Side-chain changes in a minibinder against a CYTH domain-containing protein

The target, a CYTH domain-containing protein from Phenylobacterium: MGEAGREFELKFLCDPKDMDAVLAAAPAGPEETRELVSVYYDTPDAALHAAEAAFRVRSGGGRYVQTLKRGKGFSREEHEMEVAGLSPDLSMPALRALAGEDQLAALVPVSEVRITRRQRLVRYAGAEIEIAADVGQVLAGGRSGPISEVELELKSGPQEALFALARELAKAAPLNLSFESKSAQGRALRGT

The starting 64-residue binder: MKNLNPTKIEKLYQFLKEELGIDIDEVKKLKDDSDDKDEFKKKLSKYLKSKGFTEIIYFIINYL

Modelled complex:
């Protein structure tokens, strides 16, 4: 089932050696660890990027989930559907509203992200916040680069609680604010 | 202003506007009234505090 939603999150660069300290400083909560492989698709001339969109299929937990994100900034339109494998389902209505037949036919893999995600859902200062510590790499154009990030996503409650939790976690290790999506990191690495 | 990366500042403006609801024209005025990056950071810190965004100041200043 495809579902549009909006999310608010903060992303921080964090040294892989510090991830245990960051998670230890966070409130207790249900947590899980997943191996995620994401393949991003665009045309060779980056038509989806030019339309402020990112399109991927992610493998994890025995499932394949296709995601189209639209818009700049941190509160983006997001469309998801489950698919049968790493190849995208081009019948997705939100994708077809964005791209014509020639563009759809030209979609190719442009980057791949491979991470171990350690995820915990916590309550803090009246909010529910999802913490994700991502360590892995991005692969594009025959090159690779590291990914080592902490993401805090506000699931409910006041936005200031998210900022306050971030400041608390920053006491345990350096956290450097980042506005760079994993899609953008792949694009920069590829060089085109 | 010297030493301010145009791409970084534009991403910051987008964040301030879209996520914090800040009038970017006011922030641009603070930048225009500043002689250098450090002066801008100080003015921005005071401005964000006055708007109630105290906890995020640390991260924004270090981003710049």

The site on the target is largely hydrophobic. It comprises strand residues Phe8, Leu10 and Phe12, a helical stretch from Gln159 to Ala170, and loop residues from Lys72 to Ser75 and from Leu175 to Glu180. The binder meets it mainly with helices 1 and 4. All structures and binding effects here are computed from modelled interfaces, not measured. Each design is compared with its parent, the best design up to that point.

The first design carries p.Glu19Asn. In helix 1, Glu19 lies against target Phe8 and Phe74 and hydrogen-bonds to the backbone of Phe74 and Ser75, while its own backbone bonds to target Gln159. The mutant is predicted to bind more loosely. Asn19 keeps only the Phe8 contact, probably because it is too short to reach the loop backbone.

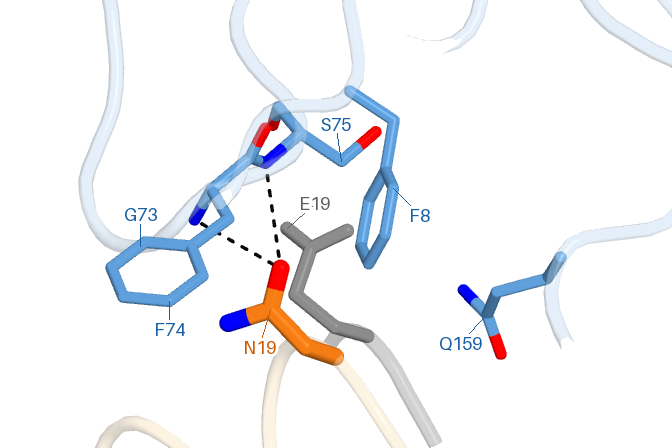
p.Glu19Asn, with the old side chain gray, the new one orange, and target Phe8, Gly73, Phe74, Ser75 and Gln159 blue. These views use one predicted model apiece and draw its polar contacts as dashes; the discussion ignores those that don't recur across predictions.

The mutation p.Tyr63His replaces a helix 4 ring that rests on target Leu177 and Phe179. Predicted binding deteriorates relative to the parent. His63 still touches Phe179 but trades its packing against Leu177 for a hydrogen bond to that residue's backbone. The bond apparently does not repay the lost hydrophobic contact.

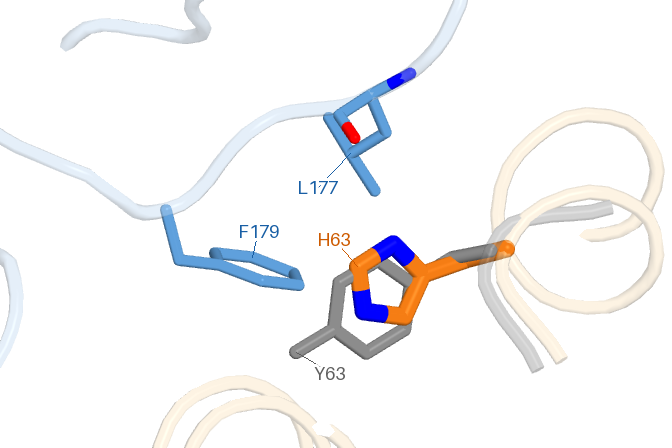
p.Tyr63His beside target Leu177 and Phe179.

Also in helix 4, p.Phe59Ile alters a residue surrounded by target Phe12, Ala166, Arg167, Ala170 and Leu177. The models mark this as a major setback. Ile59 no longer reaches Arg167 or Ala170, and binder Glu55 loses its packing against Arg167, although binder Tyr58 picks up Ala170. A short, branched side chain seems unable to fill the space a phenyl ring occupies.

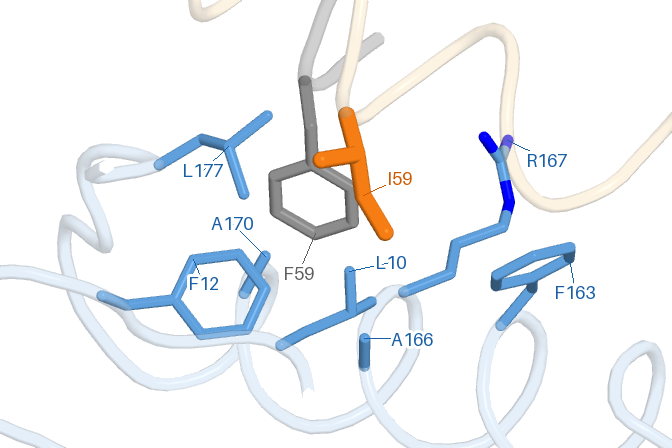
p.Phe59Ile among target Leu10, Phe12, Phe163, Ala166, Arg167, Ala170 and Leu177.

With p.Tyr63Leu, an aliphatic side chain replaces the ring that covers target Leu177 and Phe179. Predicted affinity falls sharply. The models find no reliable binding arrangement, which suggests that hydrophobicity alone is insufficient here.

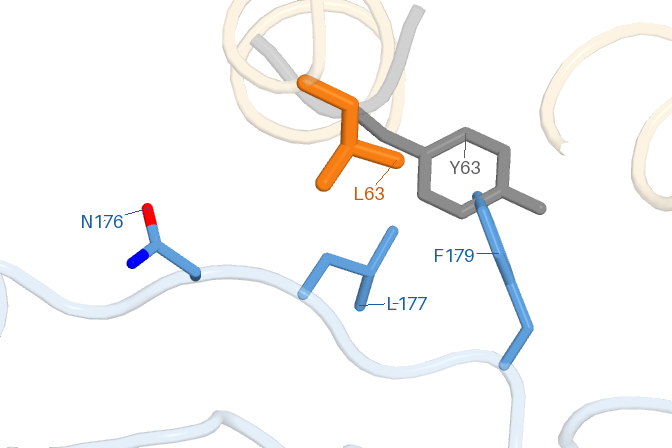
p.Tyr63Leu near target Asn176, Leu177 and Phe179.

The next design, p.Asn62Asp, changes a helix 4 residue that has no consistent contact with the target. In this variant, recognition of the target is predicted to be better. Asp62 forms a hydrogen bond to target Asn176, plausibly because a carboxylate is a stronger acceptor than an amide. This design becomes the parent.

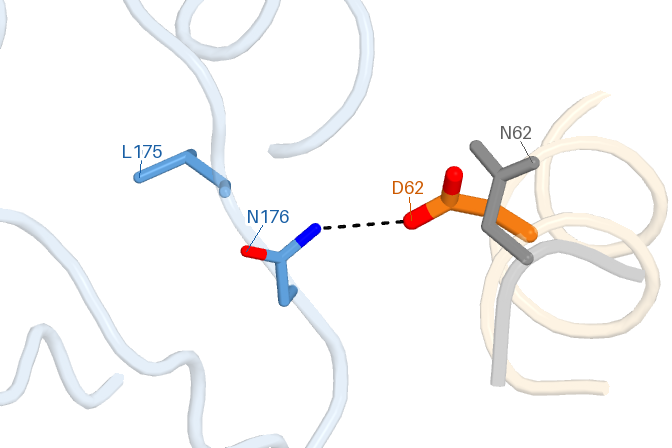
p.Asn62Asp beside target Leu175 and Asn176.

In helix 1, p.Phe15Ile removes a ring that nestles among target Leu10, Phe74 and Phe179. The binder is predicted to hold the target far more loosely. No dependable model of the complex emerges. The broad phenyl ring probably bridges these separate parts of the target in a way isoleucine cannot.

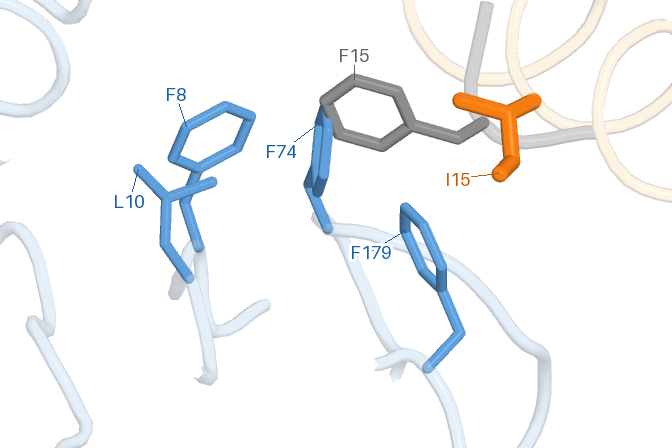
p.Phe15Ile among target Phe8, Leu10, Phe74 and Phe179.

The mutation p.Tyr63Trp enlarges the ring lying on target Leu177 and Phe179. Computed binding deteriorates greatly. Trp63 retains both partners, but contacts shift along helix 1. Binder Phe15 loses target Leu10, binder Gln14 moves from target Phe74 to Lys72, and the hydrogen bond to the Phe74 backbone passes from binder Glu18 to Glu19. The bulkier indole may displace the binder as a whole.

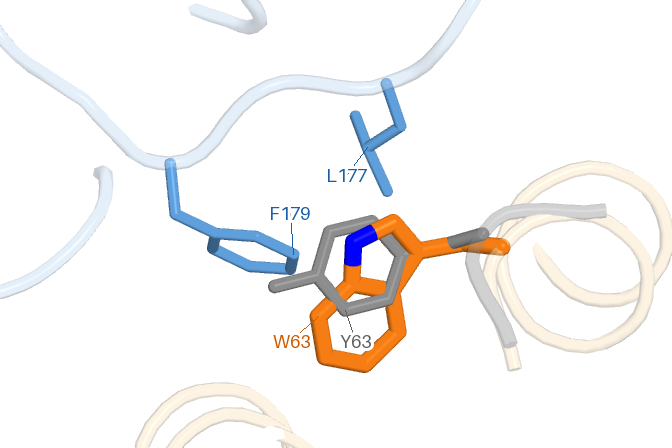
p.Tyr63Trp against target Leu177 and Phe179.

At the same position, p.Tyr63Lys offers target Leu177 and Phe179 a flexible, charged chain in place of tyrosine. This is likely a severe setback for binding. No well-defined complex is predicted, and lysine presumably covers this nonpolar patch poorly. The four replacements together suggest a need for a ring of about tyrosine's size.

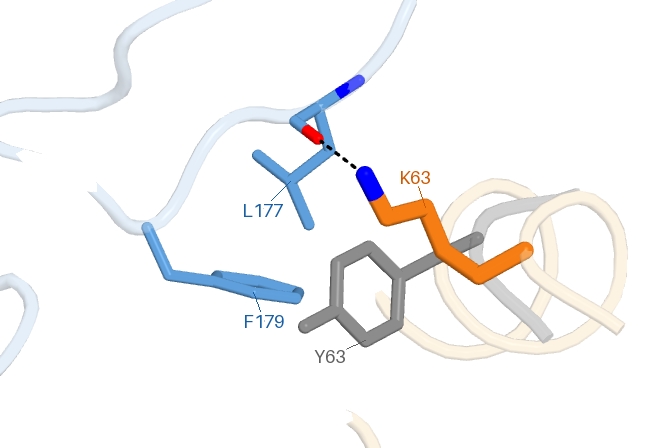
p.Tyr63Lys near target Leu177 and Phe179.

In the loop before helix 4, p.Glu55Gln neutralizes a residue that lies along target Phe163, Ala164 and Arg167 and forms a salt bridge with that arginine. Predicted affinity holds about steady. Gln55 gives up the salt bridge but keeps all three packing contacts, so shape appears to matter more than charge. The parent retains Glu55.

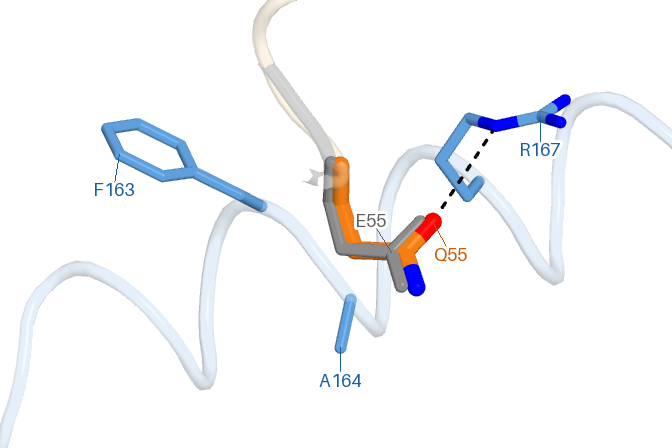
p.Glu55Gln beside target Phe163, Ala164 and Arg167.

The mutation p.Gln14Gly strips away a helix 1 side chain that leans on target Gly73 and Phe74. Modelled recognition of the target stays essentially intact. Gly14 only grazes Phe74, which implies that the glutamine contacts contribute little. The parent is unchanged.

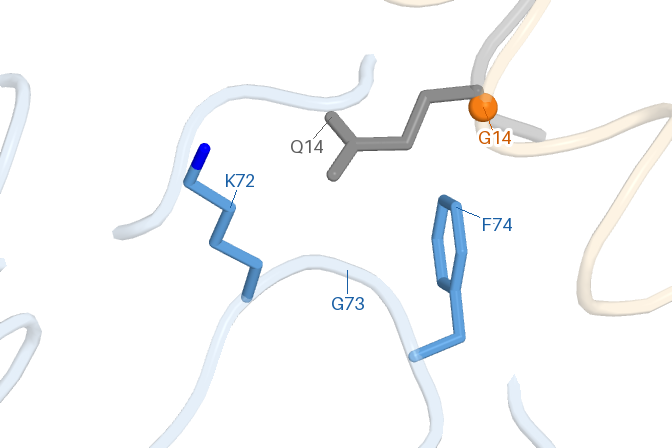
p.Gln14Gly near target Lys72, Gly73 and Phe74.

With p.Phe59Asn, a small polar amide replaces the ring enclosed by target Phe12, Ala166, Arg167, Ala170 and Leu177. The mutant is predicted to bind much more loosely. The models settle on no convincing complex. Asparagine would probably leave the pocket underfilled while burying polar atoms in largely nonpolar surroundings.

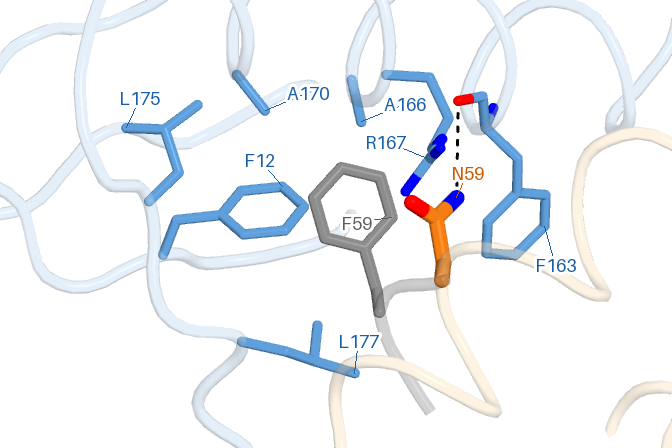
p.Phe59Asn among target Phe12, Phe163, Ala166, Arg167, Ala170, Leu175 and Leu177.

Back in helix 1, p.Leu12Trp enlarges a residue that touches target Phe179. Binding is computed to deteriorate against the parent. Trp12 still meets Phe179, but binder Phe59 loses target Leu177 and binder Asp62 loses its bond to target Asn176. The added bulk gains no new partner and may nudge helix 4 out of position.

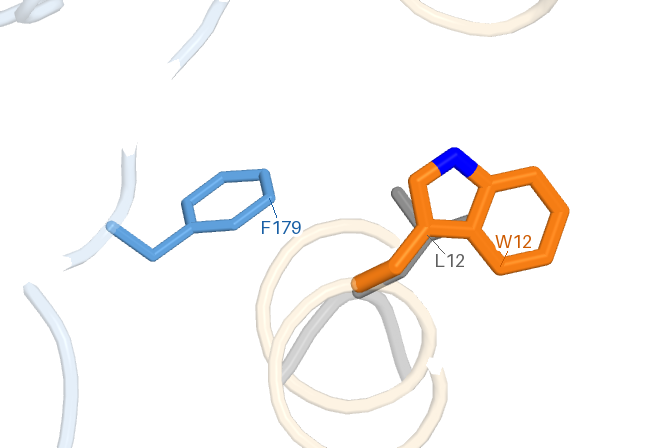
p.Leu12Trp beside target Phe179.

The design p.Phe59Trp puts a larger ring into the pocket formed by target Phe12, Ala166, Arg167, Ala170 and Leu177. It is predicted to be a large setback. Trp59 loses Leu177 but gains packing and a backbone hydrogen bond with target Phe163, and binder Thr54 and Glu55 form bonds to target Glu160. Meanwhile, binder Phe15 loses target Leu10, binder Gln14 shifts from target Phe74 to Lys72, and binder Glu18 loses its bond to the Phe74 backbone. As with Trp63, an oversized ring seems to unseat helix 1, and the new hydrogen bonds do not compensate.

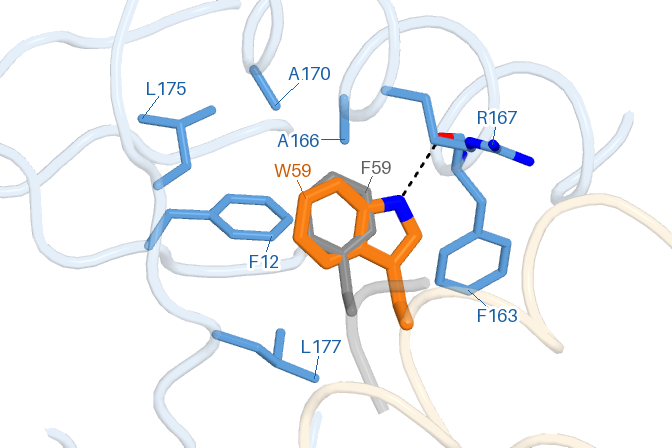
p.Phe59Trp among target Phe12, Phe163, Ala166, Arg167, Ala170, Leu175 and Leu177.

The mutation p.Gln14Tyr places a ring where glutamine meets target Gly73 and Phe74. Expected affinity falls. Tyr14 lies against target Lys72 and Gly73 instead, and binder Glu18 loses its hydrogen bond to the Phe74 backbone. Since glycine is tolerated here, the likelier cause is crowding of the target loop, not the loss of glutamine.

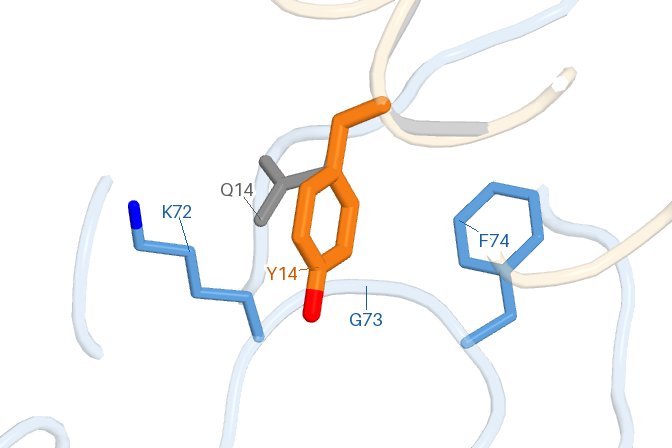
p.Gln14Tyr beside target Lys72, Gly73 and Phe74.

Near the start of helix 4, p.Tyr58Pro replaces a ring that rests on target Arg167. The variant is predicted to recognize the target better than the parent does. Pro58 keeps the Arg167 contact, while the bond from binder Asp62 to target Asn176 disappears, so the contacts do not explain the gain. Proline is often accommodated in the first turn of a helix and may stiffen it. The mutation is kept.

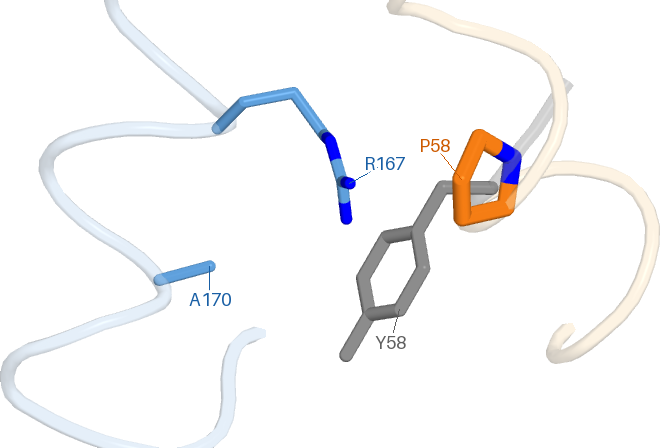
p.Tyr58Pro beside target Arg167 and Ala170.

The best design overall is p.Tyr58Pro + p.Asn62Asp. It is predicted to bind far better than the starting binder, through a confidently modelled interface.

Its sequence: MKNLNPTKIEKLYQFLKEELGIDIDEVKKLKDDSDDKDEFKKKLSKYLKSKGFTEIIPFIIDYL

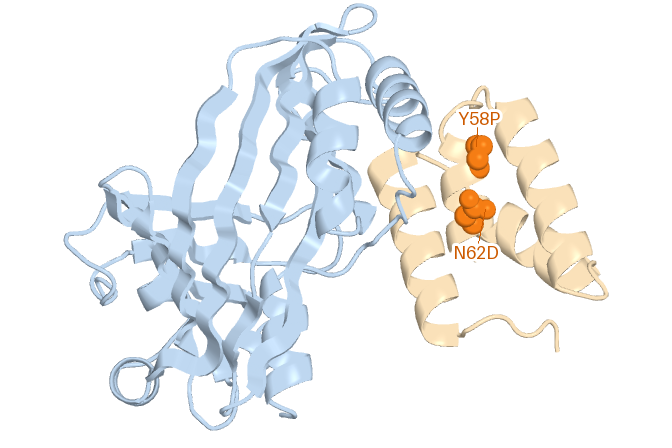
The final complex, with the target pale blue, the binder pale orange, and the side chains that differ from the start as orange spheres.

The predictions favor a binder built on three aromatic anchors. Phe15 sits among target Phe8, Leu10, Phe74 and Phe179, Phe59 fills the pocket between target Phe12, Ala166, Arg167, Ala170 and Leu177, and Tyr63 covers target Leu177 and Phe179. Every replacement tried at these positions, whether smaller, larger, aliphatic or charged, weakens predicted binding. Binder Leu20, Phe53 and Ile56 add hydrophobic contact with target Phe163, though none is varied here.

Around these anchors, the models prefer glutamate to the shorter asparagine at binder position 19, proline at 58, and aspartate at 62, although the aspartate's hydrogen bond does not persist in the best design. Position 55 accepts glutamate or glutamine, and position 14 glutamine or glycine. The changes to avoid are bulky rings at positions 12 and 14, tryptophan at 59 and 63, and any exchange of anchor packing for an extra hydrogen bond.